# Fitting a minibinder to the edge of a β-sheet

A tyrosine sits on the last β-strand of an antibiotic biosynthesis monooxygenase from Chloroflexota, and a 68-residue minibinder gathers around its ring. Here we follow mutants of that binder to see what the site prefers. The structures and the binding outcomes are all computed, with nothing measured in a lab.

Target: MNICVVSTFEGDVEEFMSMVAEFDEEINEAASAIEFGVVNTNKEGLSKIITIANITNEERFQEIMSSPKMVAWDKAHNNKDDIYSIEKIG

Starting binder: QPLPDGQVSIRELTAFLEANGPEEDIPVPVGEDAPSPTWTFTDSQGREFLVRRLTPAQFARWLRERRQ

In silico complex, binder last:
């Protein structure tokens, strides 16, 4: 795993996972592994999801993140992504 | 519950970022030479990971530079 994305958005987990499913083929081209975790926000209507993945194609990753469909979804849900690289020490 | 070497526990990373990640709306520094916020995450097995906050473009550059 080399990336973590923290997504905070207006909507529920099902809406997020439905959007992810629409990118299933593209994600498989960009990553060899992907996992999701749900973080409680204690705010009704606000969801936070953590995604960890092993990105193997950085160009495909950038194409997904900047795609018109992703940008439109992010705008419709006020989604904010925080991106972290992950590197094992030792 | 041991994990394969090099694999990250999503539960432990989630808890770490909830406790130690940036507060809401803190911008990522921009520019090629701008320092990025960095943390050391240590999992329950004692394995250490460097965690760095990046933009998508910065992440792609970071990954390209480390390609085998």
């Amino acid at each position: 795993m080399n990336i973590c994305v923290v997504s905070t958005f207006e909507g529920d987990v099902e809406e997020f996972m439905s959007m992810v499913a629409e990118f299933d083929e593209e994600i498989n081209e960009a990553a060899s592994a992907i996992e999701f975790g749900v973080v409680n926000t204690n705010k009704e209507g606000l969801s936070k999801i953590i995604t960890i993945a092993n990105i193997t194609n950085e160009e495909r990753f950038q194409e997904i993140m900047s795609s018109p469909k992703m940008v439109a979804w992010d705008k419709a849900h006020n989604n904010k992504d925080d991106i972290y690289s992950i590197e094992k020490i030792g | 519950q041991p994990l394969p070497d090099g694999q990250v526990s999503i539960r432990e990373l989630t808890a770490f970022l909830e406790a130690n990640g940036p507060e809401e709306d803190i911008p990522v520094p921009v520019g090629e030479d701008a320092p990025s916020p960095t943390w050391t995450f240590t999992d329950s097995q004692g394995r250490e990971f460097l965690v760095r906050r990046l933009t998508p473009a910065q992440f792609a550059r970071w990954l390209r530079e480390r390609r085998q």

That tyrosine is the target's Tyr84. The binder's second strand pairs with the strand carrying it, through backbone hydrogen bonds between target Ile83 and Ile89. The binder's first helix covers the sheet around target Ile50 and Ile52, while its second helix reaches target Phe61 and Glu58. Each mutant is compared with its parent, the best design so far, and its mutations are kept only if it improves on that parent.

## The paired strand and the flanking helices

What's the verdict on R52K/L54M? Neutral: predicted binding is about the same. Binder positions 52 and 54, at the end of the second strand and just beyond it, keep their backbone hydrogen bonds to target Ser85 and Ile83. Such bonds need no particular side chain, which may explain the tolerance. Met54 adds contact with target Tyr84 and Ser85, to no evident benefit.

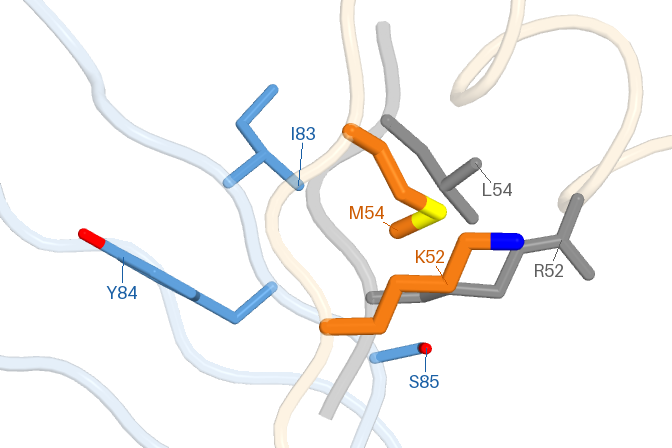
R52K/L54M beside target Ile83, Tyr84 and Ser85, with old side chains in gray, new ones in orange and target residues in blue. Only one of the repeated predictions is pictured each time, with dashes for its possible hydrogen bonds; only those that persist from model to model count as bonds in the text.

Is the effect of I10M/A57L on affinity positive, negative, or null? Negative, in the prediction. In the first helix, Met10 keeps isoleucine's contacts with target Glu35, Phe36, Gly37 and Ile52, and adds Ile50. In the second, Leu57 gives up alanine's faint touch on target Gln62. These contacts don't explain the decline, and either mutation could be responsible.

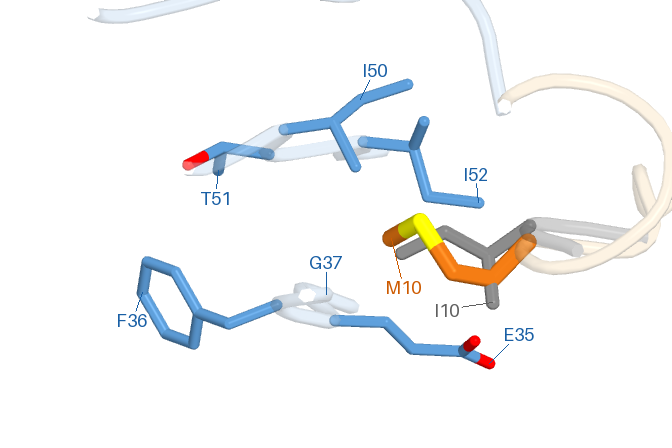
I10M among target Glu35, Phe36, Gly37, Ile50 and Ile52.

Does L17D/L63K make the binder stick better? No, it makes predicted binding far worse. The parent's Leu17 rests on target Tyr84, and its Leu63 on target Ile55 and Glu58. The mutant cannot be placed on the target with confidence. Putting charges where both helices had greasy contacts is probably costly, though the two effects can't be separated.

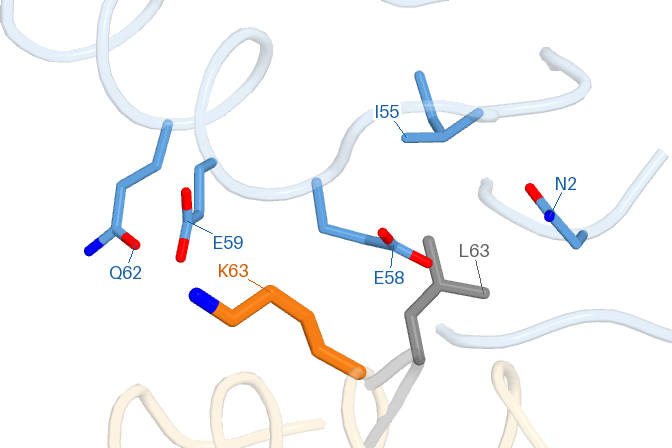
L63K with target Asn2, Ile55, Glu58, Glu59 and Gln62.

## Around the target's tyrosine and along its strand

Is this binder improved by P22M? It appears so: modelled binding strengthens, and this mutant becomes the parent. Pro22, in the loop after the first helix, lay against target Tyr84, whereas Met22 reaches target Val6. A longer, flexible hydrophobic side chain may fit this face of the sheet better, and removing proline also frees the backbone. Binder Ile10 loses its contact with target Gly37.

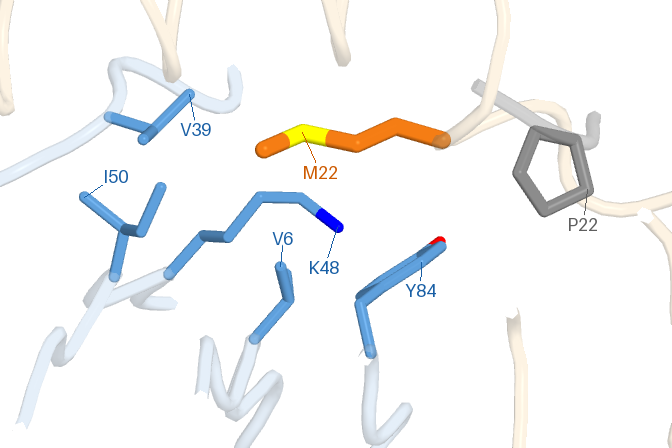
P22M near target Val6, Ile50 and Tyr84, with the old binder laid onto the new pose.

Does R52M/L63H push affinity up or down? Neither, by the prediction. Met52 keeps the backbone bond to target Ser85. His63 stays against target Ile55 and Glu58, as leucine did, and adds a hydrogen bond to the Ile55 backbone. Losses elsewhere, including the salt bridge from binder Arg67 to target Glu58, may offset that addition.

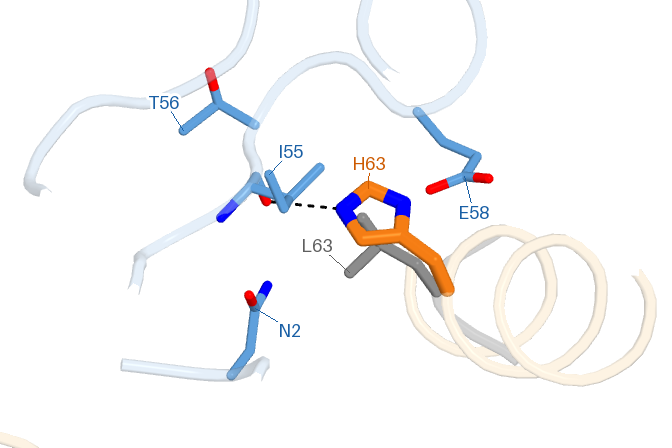
L63H beside target Asn2, Ile55, Thr56 and Glu58.

What's the verdict on E48M? Neutral, with computed binding essentially unchanged. This second-strand position loses its packing against target Ile89 but keeps its backbone hydrogen bond to that residue. The glutamate side chain seems to contribute little in this parent.

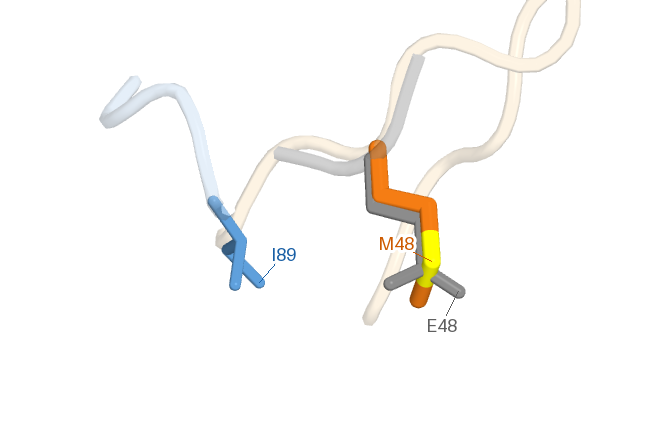
E48M next to target Ile89.

Is the effect of L50R positive, negative, or null? Null, as modelled. Arg50 preserves leucine's backbone bond to target Glu87, adds a salt bridge to it and lies along target Ile89. A charge pair must compete with water, which may be why this one brings no net gain.

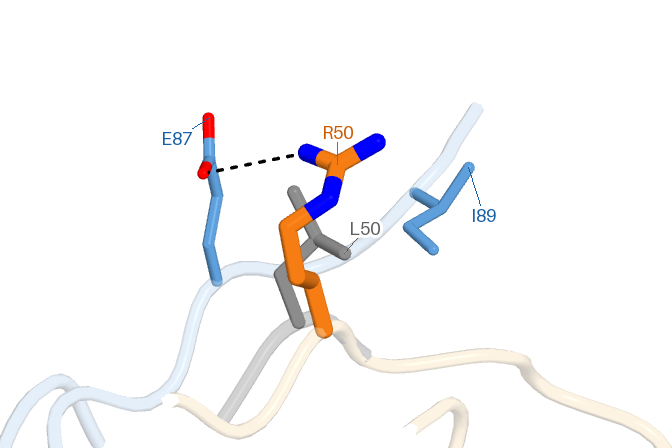
L50R alongside target Glu87 and Ile89.

Does L17K/F59S help the binder hold on? No, predicted binding is far worse. Leu17 touched target Tyr84, while Phe59 in the second helix nestled among target Asn2, Ile3, Ile55, Phe61 and Ser85. No reliable binding arrangement emerges for the mutant. Serine cannot fill the space of an aromatic ring, and position 17 again receives a charge, so either change could do the damage.

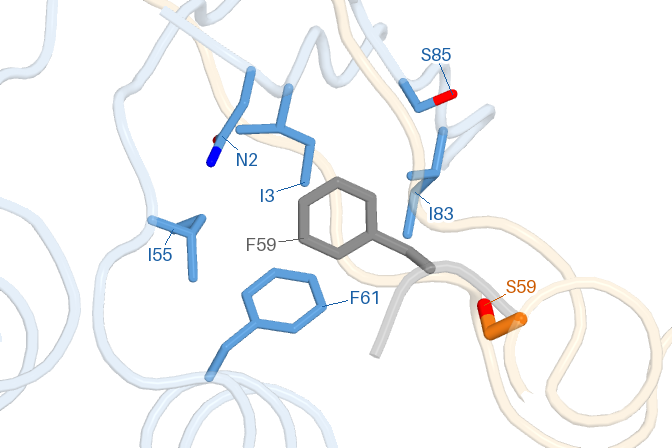
F59S among target Ile3, Ile55, Phe61 and Ser85, with the mutant laid onto the parent's pose.

Is the binder improved by V51I/R53E? It appears not, as computed binding worsens. Ile51 keeps valine's contact with target Tyr84 and adds Ile86. Glu53 also stays on Tyr84, but replaces arginine's salt bridge to target Asp82 with a close pair of negative charges. Repulsion is a plausible cause, although neither mutation is tested alone and the second helix's contacts shift too.

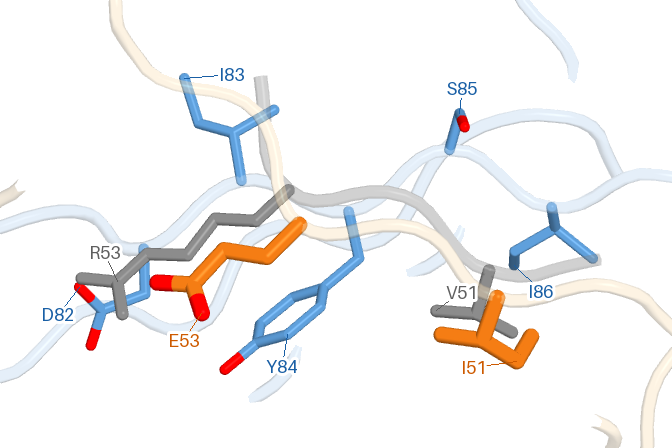
V51I/R53E along the target strand from Asp82 to Ile86.

## The long loop and the binder's strands

Does E23L/V28L push affinity up or down? Up, in the prediction, and both loop mutations pass into the new parent. Glu23 had no lasting contact with the target. Leu23 settles onto target Val6, Val39 and Ile50, and its backbone hydrogen-bonds to Lys48. Binder Met22 moves from Val6 to target Tyr84, which binder Leu17 leaves. Position 28 makes no consistent contact before or after, so covering the hydrophobic patch is the likelier source of the gain.

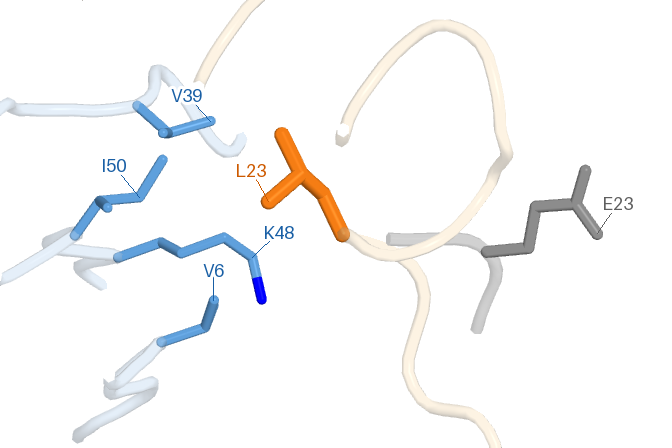
E23L with target Val6, Val39, Lys48 and Ile50, the old binder laid onto the new pose.

What's the verdict on F49E? Unfavourable, with weaker predicted binding. Phe49, on the second strand, spans target Ile86, Glu87 and Lys88. Glutamate hydrogen-bonds to the Lys88 backbone but loses contact with Glu87, and binder Asp5 loses its salt bridge to Lys88. A broad ring probably covers this stretch better than a carboxylate can.

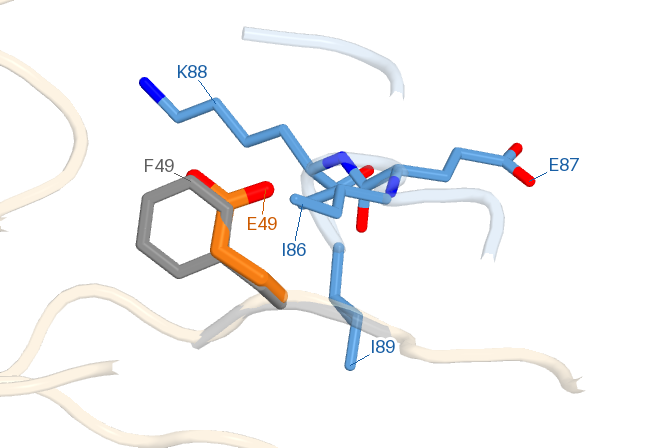
F49E beside target Ile86, Glu87, Lys88 and Ile89.

Is the effect of M22P/T40I positive, negative, or null? Strongly negative, as computed. Met22 lay against target Tyr84 and hydrogen-bonded to it through its backbone. Proline, which has no backbone NH, only grazes it. Neighbouring Leu23 loses its hold on target Lys48 and Ile50, while Ile40 in the first strand firms up a faint contact with target Ile89. Given the earlier P22M result, proline is the main suspect.

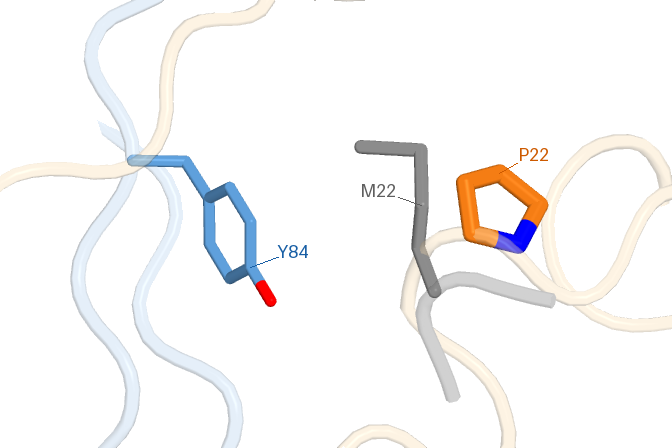
M22P next to target Tyr84.

## The helices and their target patches

Does I10L/R67Y make the binder stick better? No, expected binding stays roughly where it was. Leu10 covers the same target residues as isoleucine (Glu35, Phe36, Ile50 and Ile52), as suits a hydrophobic residue of equal size. Near the end of the second helix, Tyr67 trades arginine's contact with target Glu59 for a hydrogen bond to the backbone of target Ile55.

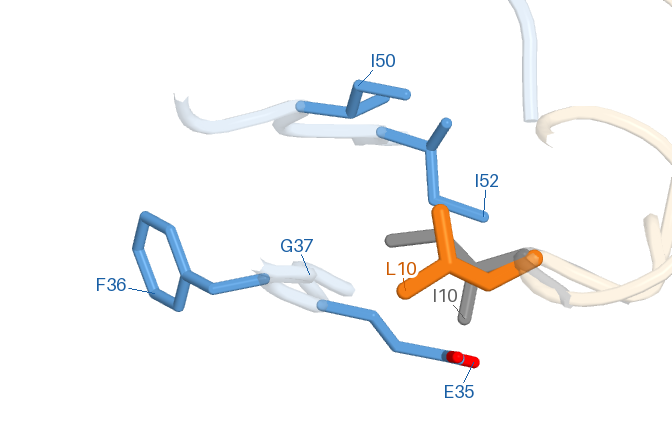
I10L among target Glu35, Phe36, Ile50 and Ile52.

Is the binder improved by I10N/R66Y? Apparently not, since modelled binding weakens. Of isoleucine's contacts, Asn10 keeps only target Ile52. Tyr66 exchanges arginine's salt bridge to target Glu58 for a hydrogen bond to target Asn2. A small polar residue probably suits the greasy patch poorly, but the lost charge pair may matter as well.

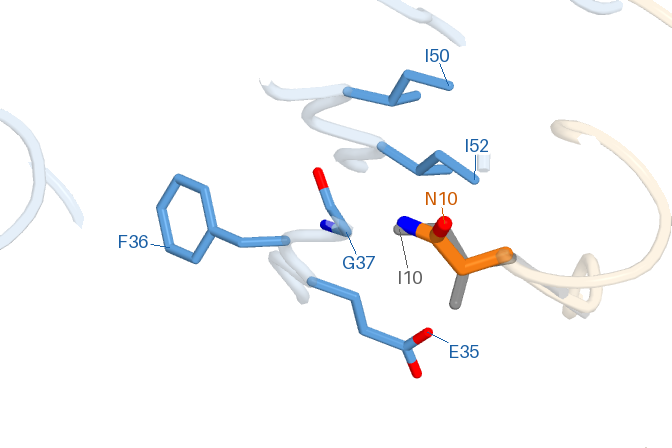
I10N with target Glu35, Phe36, Ile50 and Ile52.

## The face of the sheet and its margins

Does V30D/V51L move affinity up or down? Up, by the prediction, making this mutant the parent. Loop position 30 has no regular target contact as valine or aspartate. On the second strand, Leu51 gives up valine's contact with target Tyr84 and merely brushes Ser85 and Ile86. The contacts don't explain the gain, and neither mutation can take sole credit.

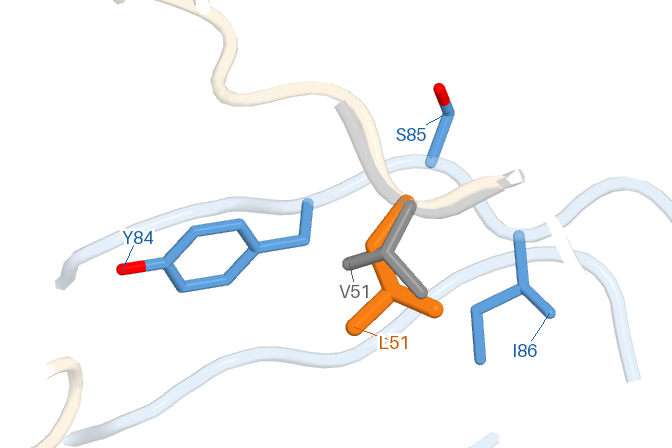
V51L near target Tyr84, Ser85 and Ile86.

What's the verdict on L23V/L50R? Unfavourable: computed binding is weaker. Val23 retains target Val39 and Lys48 but no longer reaches Val6 or Ile50. Arg50 again adds a salt bridge to target Glu87. Because L50R alone was neutral in an earlier parent, the shorter side chain at 23 is the likelier cause.

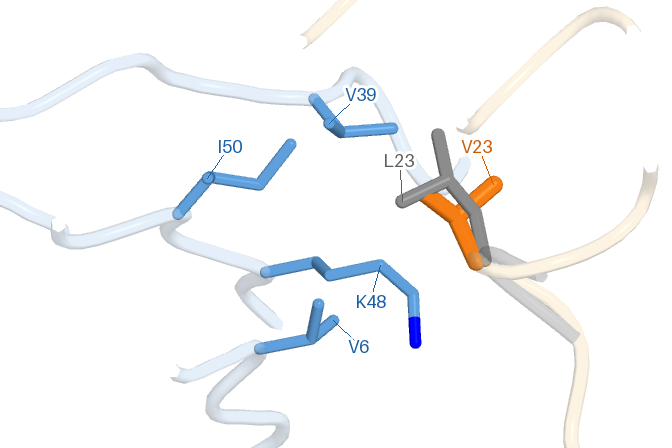
L23V with target Val6, Val39, Lys48 and Ile50.

Is the effect of A60R positive, negative, or null? Null, in the prediction. In this parent, Ala60 of the second helix makes no persistent target contact, and arginine only skims target Gln62. The position seems open enough to accept a long, charged side chain.

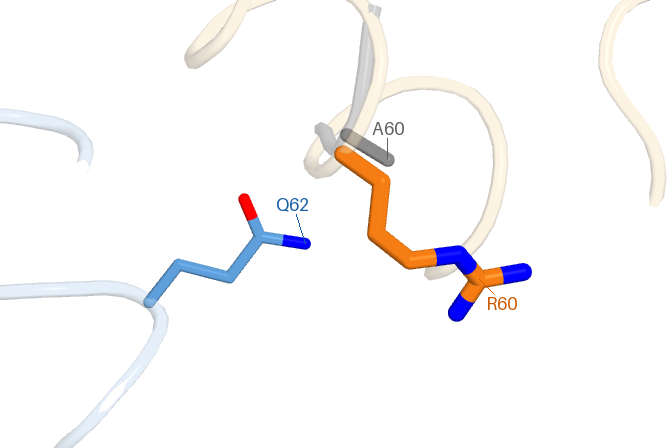
A60R near target Gln62.

Does W39I tighten the binder's grip? No, it makes predicted binding worse. Trp39 reaches from the first strand to target Tyr84, a contact isoleucine fails to maintain. Farther off, binder Trp62 loses target Asn2 and Ile3, and binder Arg66 loses its salt bridge to target Glu58. The large indole may both cover the tyrosine and support the binder's shape.

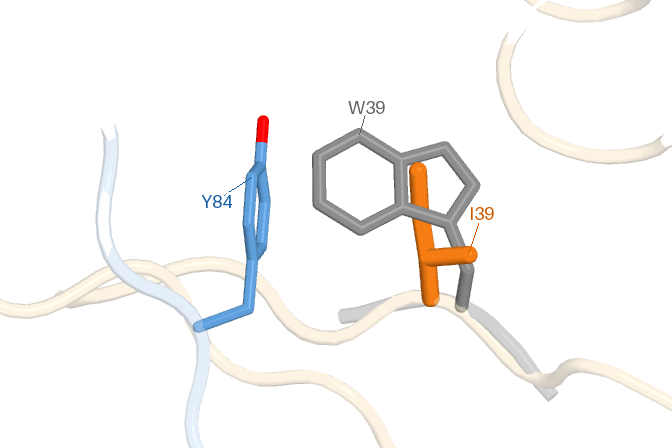
W39I beside target Tyr84.

Is the binder improved by M22F/E48A? It appears not, with modelled binding weaker. Phe22 still touches target Tyr84. Ala48 keeps the backbone bonds to target Ile89 and Gly90 but loses packing against Gly90, and binder Ile10 slips off target Ile50. A rigid ring may fit the loop less well than methionine, or alanine may be too small at 48. The contacts don't settle which.

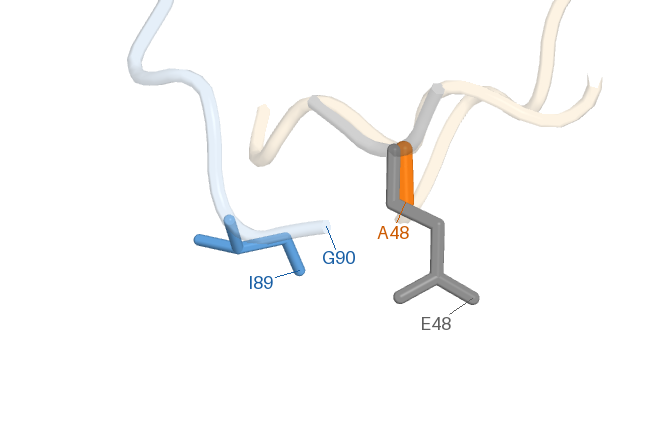
E48A next to target Ile89 and Gly90.

## The whole interface

The best design of the series carries P22M/E23L/V28L/V30D/V51L. It is predicted to bind far better than the starting binder, and its interface is modelled with confidence.

Its sequence: QPLPDGQVSIRELTAFLEANGMLEDIPLPDGEDAPSPTWTFTDSQGREFLLRRLTPAQFARWLRERRQ

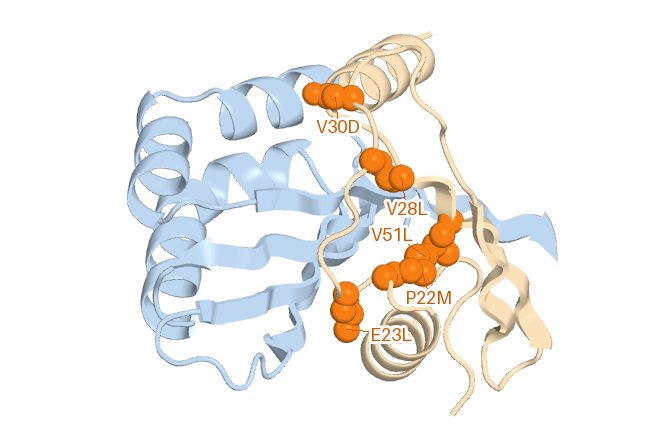
The final complex, with the target in pale blue, the binder in pale orange and side chains that differ from the start as orange spheres.

The predictions favour a binder that extends the target's sheet and covers the hydrophobic surface beside it. Binder positions 48, 50, 52 and 54 supply the backbone pairing. They tolerate several side-chain swaps, though added contacts there bring no clear gain. Between them, the favoured residues are an aromatic Phe49 over target Ile86 to Lys88 and a positive Arg53 facing target Asp82. Leu51 is favoured together with Asp30, for reasons the interface doesn't reveal.

Against target Tyr84, the predictions prefer a bulky Trp39 and a flexible Met22. Next to that methionine, they prefer a hydrophobic residue as long as Leu23 to span target Val6, Val39 and Ile50. In the binder's helices, they support isoleucine or leucine at 10 and keeping Leu17, Phe59, Arg66 and an uncharged residue at 63, although that evidence comes from paired mutations.

The changes to avoid are those seen in mutants with weaker predicted binding: proline at 22, smaller side chains at 23 or 39, glutamate at 49 or 53, and charged or small polar residues in place of the helices' hydrophobic contacts.